Substitutions in an antibody Fv designed against a Budvicia lysozyme inhibitor

The target is a lysozyme inhibitor from Budvicia, or possibly one domain of it: MKKLMLGLALVTLVGCNAAKTEKTTTETLIYYQCGNQPLDIRLDKEAQQVSVIIDGNEQHLRQVVSASGAQYSNAYYTFWSKGDSAMILRGTTIILNDCKLVP

The starting Fv, numbered sequentially along each chain: VH: QVQLQESGPGLVKPSETLSLTCTVSGYSVSSFRNWGWIRQPPGKGLEWIGSILSGRIPYYNPSLKTRVTISVDTSKNQFSLKLSSVTAADTAVYYCARLVNRARSIEGDATIYVDIWGQGTMVTVSS VL: QSALTQPPSASGSPGQSVTISCTGTSSDVDGYDSVSWYQQHPGKAPKLMIYEVSKRPSGVPDRFSGSKSGNTASLTVSGLQAEDEADYYCSSRAGNNRLVFGGGTKLTVL

The predicted pose of the binder on its target:
């Protein structure tokens, strides 16, 4: 049930939450511009996961095998990057295209 | 050309909430991703308070995290700081800031620095 | 206990060079390729002098230079002038997108 938190949890009464040694995510922020729309990617390299807001909702996408570039997916969305370019797909439909890395 | 100006009460009573607004001139707050706050107690060094990514994702100094809220109001071209339950230790000059925080590529190393500083406003916490 | 350690003071005579060090003392500091330096005159806001270790913003004289070796970044001010007398802060990234500052170095021009 709480295996996701690495189990240090709760029982400690004294430094309770502070002693609850949660795995700290380290995010790298990467920005794309897709025409007039910004696309902000929050990458956790250790977890091989990106977090991205799509239509106002935060999505968590895990890295999957890709023959070209890097792909991160969940059940609904894919973030696909190659070089300085990227796109977002819903299923197999491109919903955000021509995204260029902002230096 | 781009200017940041802090505003808010210069005197705040202990246990109350410190509330500051940063007005951005010559630039749209929505055209840059990271905005934040830094403070400096009198005669002391600089302390990062936190920042907010695109008005949605905050990153706070762990020592202040439970008391800090940073938000963006794009309609007024402003962003703000609220620091709750203040004590004398919160007496400082408060600076708003535009921050660069990004990696230069998906494989690149991250960079973070303060691009533009506000002018600073002194806030004293006193009875 | 800053995660970045600077000497509390430095000094030099006009025309000389002075180097201010900034050393990471915590494994949590992971931005050695993103060290930045700020100059602060009394009563004024800090000003960005160096970013990404060695880059200068437009308008910063080239007598300000930055470098790094391992966990130590350095700001060198050559050809010291009276107006260089100020406090200097280094800054770097720490985990969780934190910005951390060194304790500051007061530079005195003799």
């Amino acid at each position: 049930m709480k295996k996701l938190m690495l189990g240090l949890a709760l029982v400690t009464l004294v430094g309770c939450n502070a002693a609850k040694t949660e795995k700290t995510t380290t995010e790298t922020l990467i920005y794309y511009q897709c025409g007039n729309q910004p696309l902000d990617i929050r990458l956790d390299k250790e977890a091989q996961q990106v977090s991205v807001i799509i239509d106002g909702n935060e999505q968590h996408l895990r890295q999957v095998v890709s023959a070209s570039g890097a792909q991160y997916s969940n059940a609904y969305y894919t973030f696909w990057s190659k070089g300085d370019s990227a796109m977002i797909l819903r299923g197999t439909t491109i919903i955000l295209n021509d995204c260029k890395l902002v230096p | 050309q781009v200017q940041l100006q802090e505003s808010g009460p210069g005197l705040v009573k202990p246990s109350e909430t410190l509330s500051l607004t940063c007005t951005v001139s010559g630039y749209s707050v929505s055209s840059f991703r990271n905005w934040g706050w830094i403070r400096q107690p009198p005669g002391k060094g600089l302390e990062w308070i936190g920042s907010i990514l695109s008005g949605r994702i905050p990153y706070y100094n762990p020592s202040l995290k439970t008391r800090v809220t940073i938000s963006v109001d794009t309609s007024k071209n402003q962003f703000s700081l609220k620091l709750s339950s203040v004590t004398a230790a919160d007496t400082a000059v408060y600076y708003c800031a535009r921050l660069v925080n990004r990696a230069r590529s998906i494989e690149g190393d991250a960079t973070i620095y303060v691009d533009i500083w506000g002018q600073g406003t002194m806030v004293t916490v006193s009875s | 206990q800053s995660a970045l350690t600077q000497p509390p003071s430095a000094s030099g005579s006009p025309g000389q060079s002075v180097t201010i060090s900034c050393t990471g003392t915590s494994s949590d500091v992971d931005g050695y390729d993103s060290v930045s330096w700020y100059q602060q005159h009394p009563g004024k806001a800090p000003k960005l002098m160096i970013y990404e270790v060695s880059k200068r913003p437009s308008g910063v004289p080239d007598r300000f230079s930055g470098s790094k070796s391992g966990n130590t970044a350095s700001l060198t001010v050559s050809g010291l002038q009276a107006e260089d007398e100020a406090d200097y802060y280094c800054s770097s990234r720490a985990g969780n997108n934190r910005l951390v500052f060194g304790g500051g170095t007061k530079l005195t021009v003799l």

All structures and binding effects described here are computed predictions, not measurements.

1. The VL N97E variant seems, by prediction, to bind far less strongly than the starting design. In CDR-L3, N97 hydrogen-bonds to the backbone of target E27 and rests against target L29. Glutamate cannot donate a hydrogen bond and brings negative charge near an acidic residue, which may explain why no reliable complex emerges.

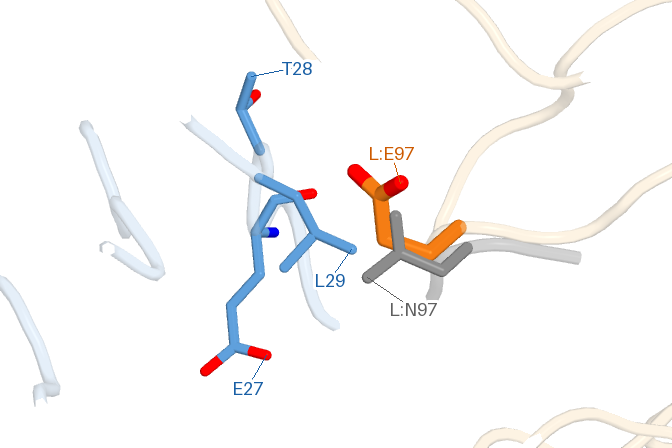
VL N97E beside target E27, T28 and L29, with the old side chain gray, the new one orange and target residues blue. Dashes in these pictures mark polar contacts in a single prediction; a bond that most other predictions lack is treated as absent in the text.

2. Carrying VH S105G, the binder is predicted to outperform the starting design, and this variant becomes the current lead. Serine and glycine at this CDR-H3 position both merely graze target I30 and L101. The contacts do not explain the gain, although glycine may let the loop settle more easily.

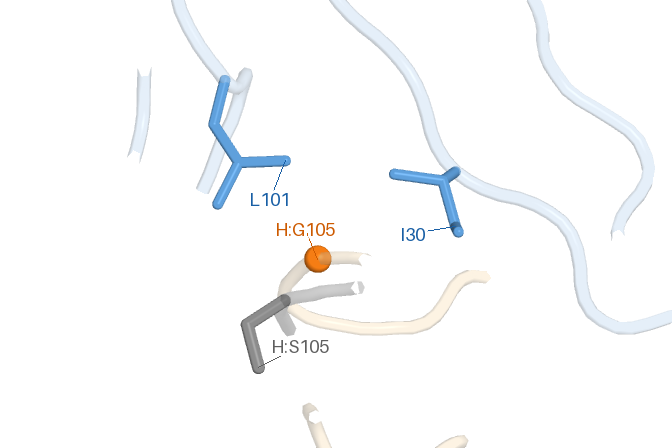
VH S105G beside target I30 and L101.

3. The VH G105E variant is expected to bind far less avidly than the current lead. The light contact of G105 with target I30 and L101 gives way to an uncertain placement of the whole Fv. A long, charged side chain probably fits poorly beside these hydrophobic residues.

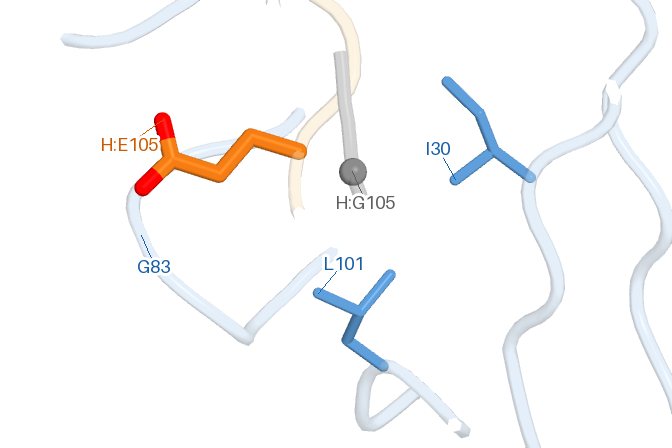
VH G105E beside target I30, G83 and L101.

4. Under VH G105W/VL R93S, predicted binding is much worse, and no dependable complex forms. Tryptophan may crowd target I30 and L101, which glycine only brushes, while serine is probably too short to keep the hydrogen bond from VL R93 to the backbone of target E27. Either substitution could be responsible.

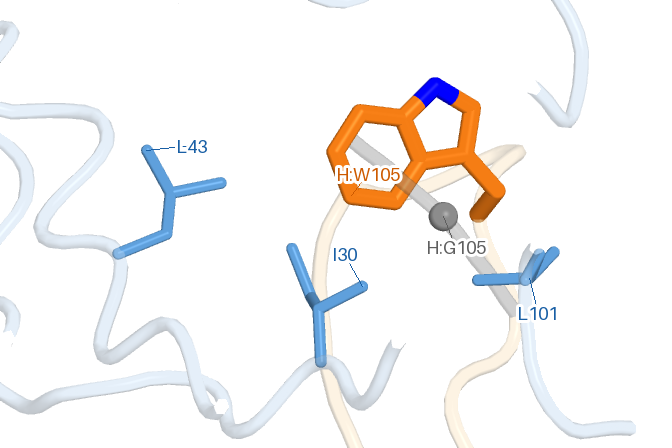
VH G105W, laid onto the earlier design's pose, beside target I30, L43 and L101.

5. Binding after VH N101Y is, by computation, sharply reduced. In CDR-H3, N101 lies against target L29, and its backbone hydrogen-bonds to target Y31. The variant has no well-defined binding mode, perhaps because an aromatic ring pushes the loop away from this strand.

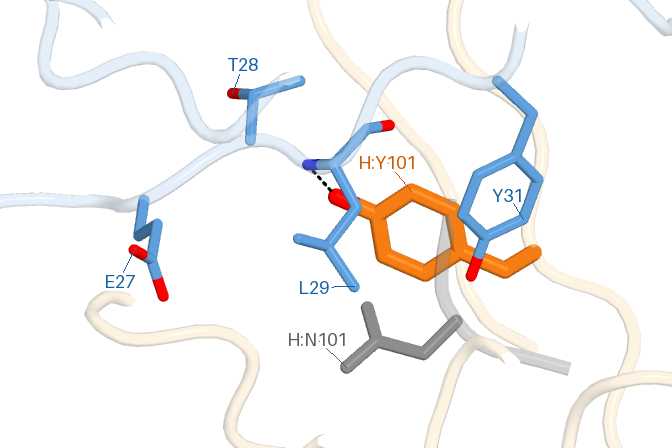
VH N101Y beside target E27, T28, L29 and Y31.

6. The VH R104Y/VL G95R variant appears in the model to bind more strongly than the current lead, and replaces it. VH Y104 skims target L101 much as arginine did, while VL R95 forms a salt bridge with target E46 where glycine had no lasting contact. VH R102 gains a hydrogen bond to the backbone of target V102, and VH R33 loses its salt bridge with target D40. The gain cannot be assigned to either substitution alone.

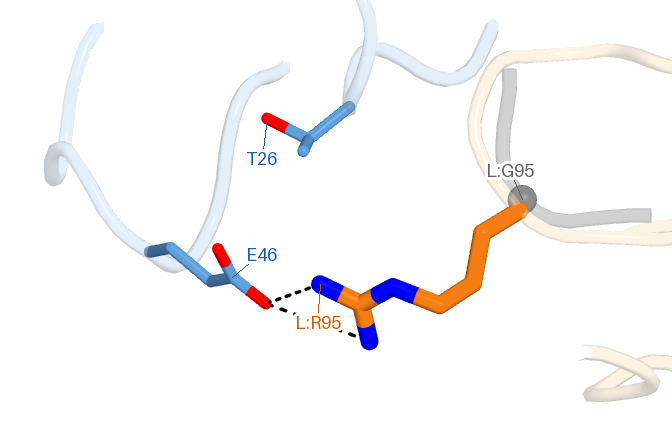
VL G95R beside target T26 and E46.

7. With VH Y59F/VL R93S, the binder is predicted to fall far below the current lead, with no credible docking. In the lead, VH Y59 of CDR-H2 only brushes target E27, L29 and R42, and VL R93 brushes target E27 and T28. Both hydrogen-bonded to E27 in the starting design, so removing the hydroxyl and guanidinium groups may leave it poorly partnered, but their effects are not separable.

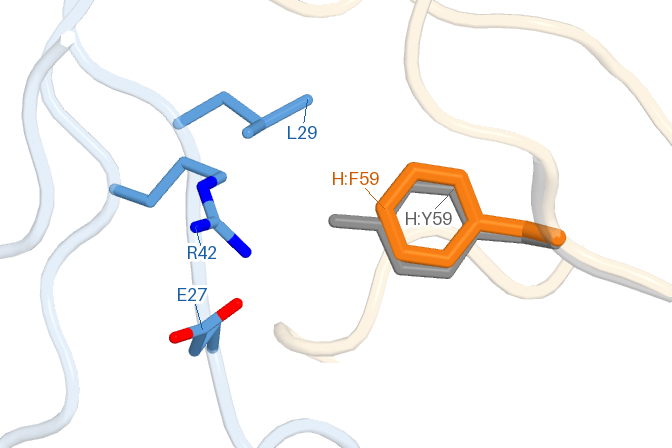
VH Y59F, laid onto the earlier design's pose, beside target E27, L29 and R42.

8. The VH R102E variant is predicted to bind much less avidly than the current lead. R102 lies against target Y31 and hydrogen-bonds to the backbone of target V102 and P103, at the end of the chain. Glutamate is shorter and cannot donate to backbone oxygens, a plausible reason why the model finds no settled complex.

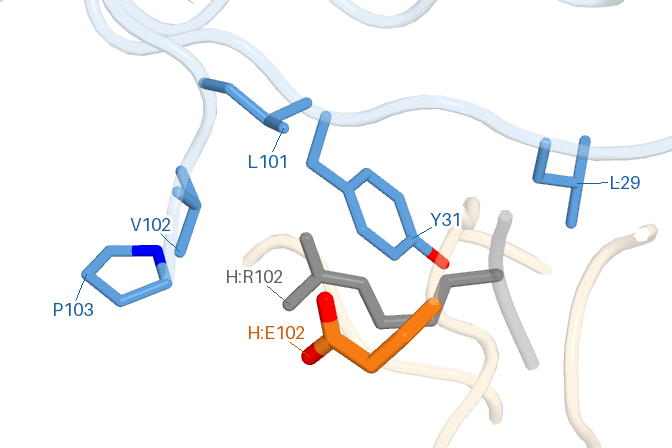
VH R102E, laid onto the earlier design's pose, beside target Y31, V102 and P103.

9. Under VH G105P/I106K, computed binding is far worse, and the placement of the Fv becomes unreliable. VH I106 nestles against target I30, L43 and F79, with its backbone hydrogen-bonded to target K45. Lysine would bring charge into this hydrophobic patch, and proline would stiffen the loop beside target I30 and L101. Either could account for the loss.

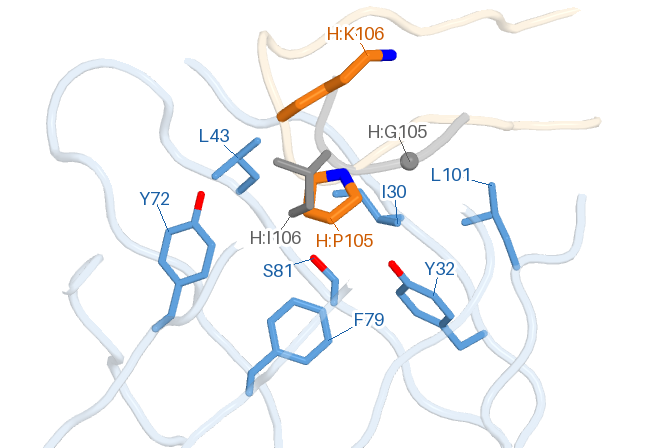
VH G105P/I106K beside target I30, L43, F79 and L101.

10. Predicted binding after VH N101K is greatly reduced. The backbone of N101 hydrogen-bonds to target Y31 in the current lead, whereas the variant yields no trustworthy complex. Since tyrosine also fares badly here, the position may need a compact side chain, or asparagine itself, to hold the loop against the strand.

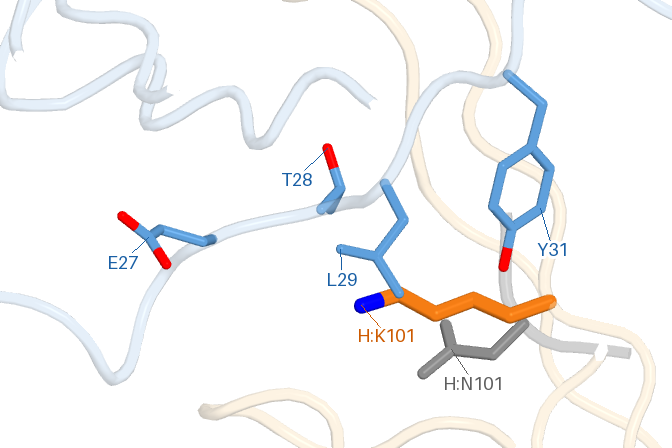
VH N101K, laid onto the earlier design's pose, beside target L29 and Y31.

11. The VH I106S/VL R95K variant seems, as modelled, to bind far less strongly than the current lead, and lacks a clear binding mode. Serine is too small and polar to cover target I30, L43 and F79 as isoleucine does. Lysine retains the charge of VL R95 but may not reach target E46. This pair alone cannot show which matters.

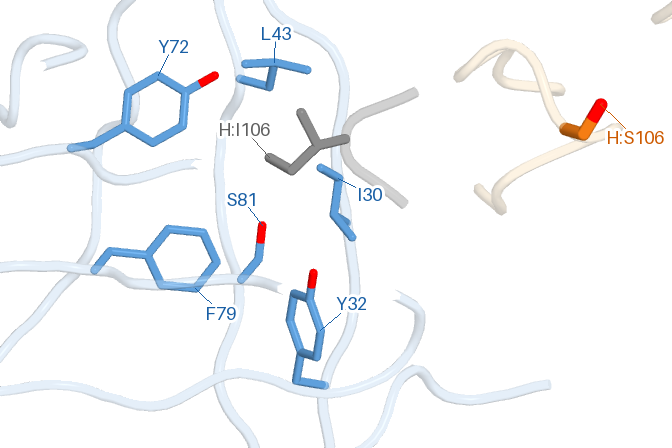
VH I106S, laid onto the earlier design's pose, beside target I30, L43 and F79.

12. Carrying the reversion VH G105S, the binder is predicted to match the current lead, which is retained. Serine grazes target I30 and L101 as glycine does. The Fv shifts, with VH R33 regaining its packing and salt bridge at target D40 and VH R56 meeting target I53. The earlier advantage of glycine thus seems to depend on the surrounding sequence.

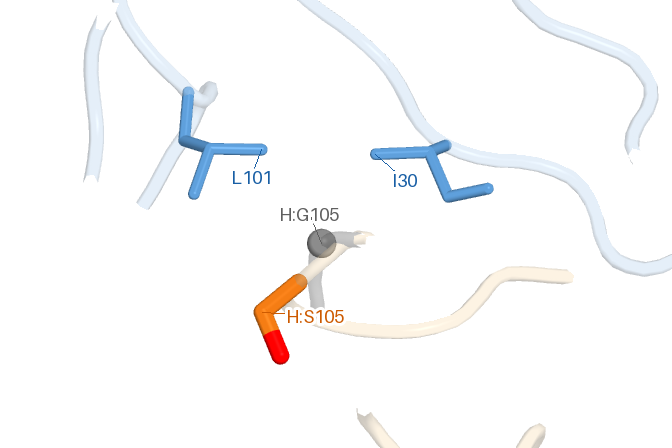
VH G105S beside target I30 and L101.

13. The VH Y104I variant is expected to bind much less avidly than the current lead. Isoleucine loses the slight contact of tyrosine with target L101, and the Fv moves. VH R102 gains packing on target P103 but loses its hydrogen bond to target V102, while VH I106 leaves target L43. Branching close to the backbone may distort CDR-H3, since unbranched arginine was accommodated here.

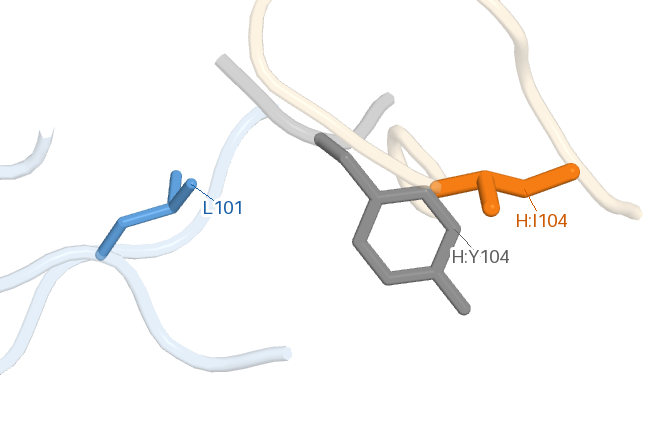
VH Y104I beside target L101.

14. Under VH E107D, predicted binding is better, and the variant becomes the current lead. Both acidic residues make only glancing contact with target K45. Elsewhere, VH R33 recovers its packing and salt bridge with target D40, and VH Y59 its hydrogen bond to target E27. The shorter side chain may therefore act indirectly, by adjusting how the Fv sits.

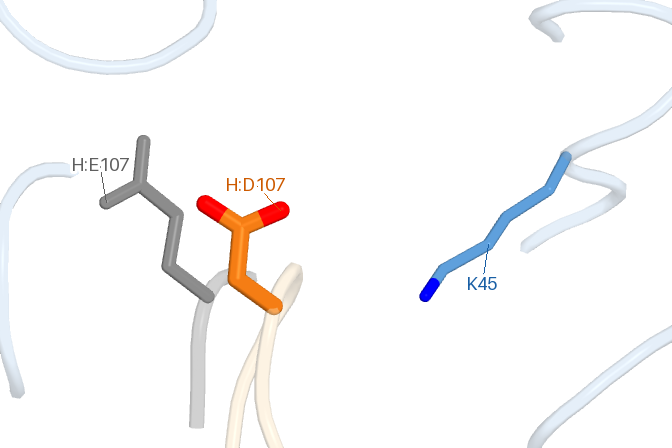
VH E107D beside target K45.

15. Binding after VH D109N/VL N96G is computed to be essentially unchanged, so the current lead stays. Neither residue at VH 109 holds a contact with the target. The packing of VL N96 on target T25 dwindles to a faint touch on T25 and T26, while the backbone of VH I106 gains a hydrogen bond to target K45. These small changes may offset one another.

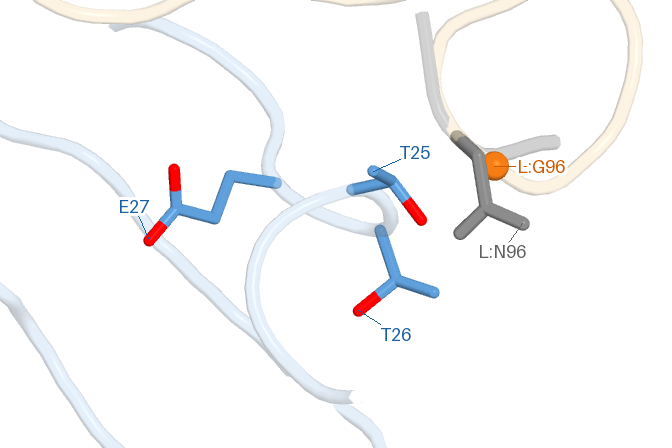
VL N96G beside target T25, T26 and E27.

16. The VL R95K variant seems, by prediction, to bind about as strongly as the current lead and is not adopted. Lysine loses the salt bridge with target E46, which therefore appears dispensable. This points to VH I106S as the likelier cause of the loss in variant 11, although the two backgrounds differ at VH 107.

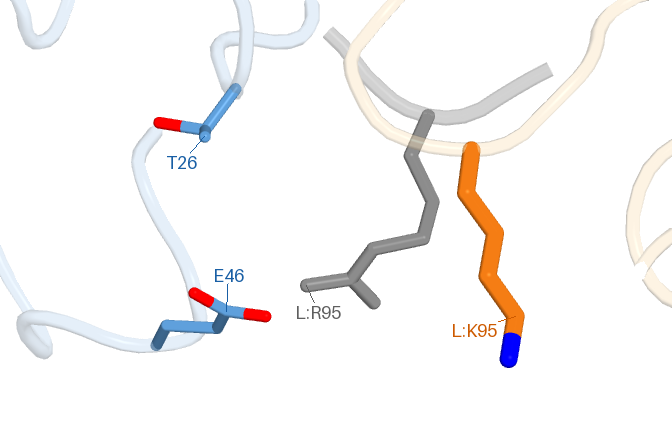
VL R95K beside target T26 and E46.

17. With VL N96G alone, the binder is predicted to equal the current lead, which again stands. Glycine trades side-chain packing on target T25 for a hydrogen bond between the two backbones, and the backbone of VH I106 again bonds to target K45. The asparagine side chain seems unnecessary, and comparison with variant 15 suggests that VH D109N has little effect.

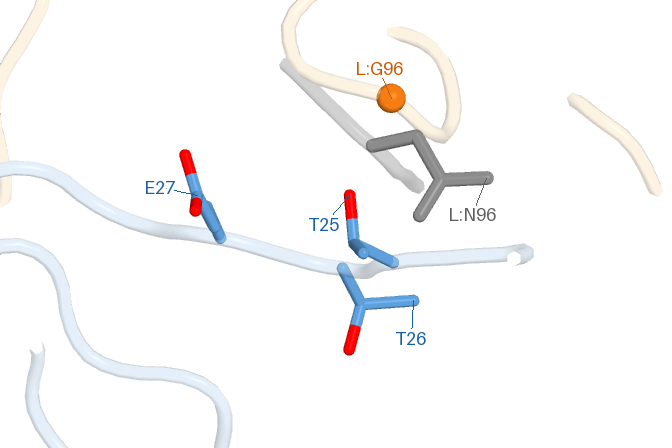
VL N96G beside target T25, T26 and E27.

The best design overall is variant 14, which carries VH R104Y/S105G/E107D and VL G95R. It is predicted to bind far better than the starting design, with moderate confidence in the modelled interface.

Its sequence is: VH: QVQLQESGPGLVKPSETLSLTCTVSGYSVSSFRNWGWIRQPPGKGLEWIGSILSGRIPYYNPSLKTRVTISVDTSKNQFSLKLSSVTAADTAVYYCARLVNRAYGIDGDATIYVDIWGQGTMVTVSS VL: QSALTQPPSASGSPGQSVTISCTGTSSDVDGYDSVSWYQQHPGKAPKLMIYEVSKRPSGVPDRFSGSKSGNTASLTVSGLQAEDEADYYCSSRARNNRLVFGGGTKLTVL

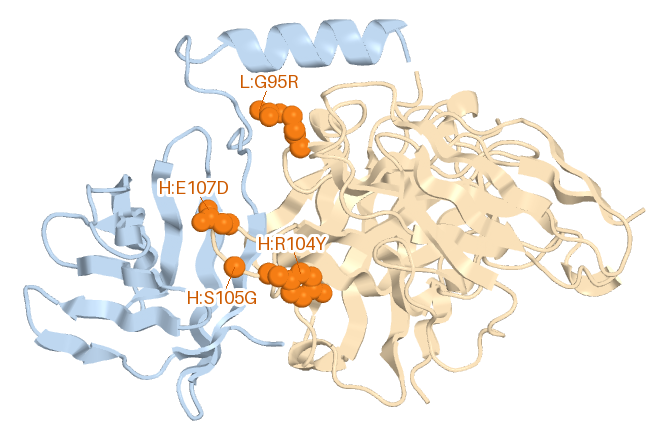
The final complex, with the target pale blue, the binder pale orange and side chains that differ from the start as orange spheres.

The predictions favor a binder whose CDR-H3 lies along target L29 to Y31, with a compact asparagine at VH 101 and the backbone of VH A103 bonded to target L29. They favor arginine at VH 102, to reach the backbone of target V102 and P103, and a hydrophobic residue at VH 106, to cover target I30, L43 and F79. Nearby, the preferred residues are tyrosine at VH 104, glycine or serine at VH 105, and aspartate at VH 107.

Around this core, the best model places hydrogen-bond donors at target E27 (VH Y59, VL R93 and VL N97), pairs VH R33 with target D40 and bonds VH N34 to target Y31. VL 95, VL 96 and VH 109 appear more forgiving. The predictions disfavor glutamate at VL 97, VH 102 or VH 105, large residues at VH 101, and isoleucine at VH 104. On the weaker evidence of paired substitutions, they also disfavor polar or charged residues at VH 106, tryptophan or proline at VH 105, and removal of the donors around target E27.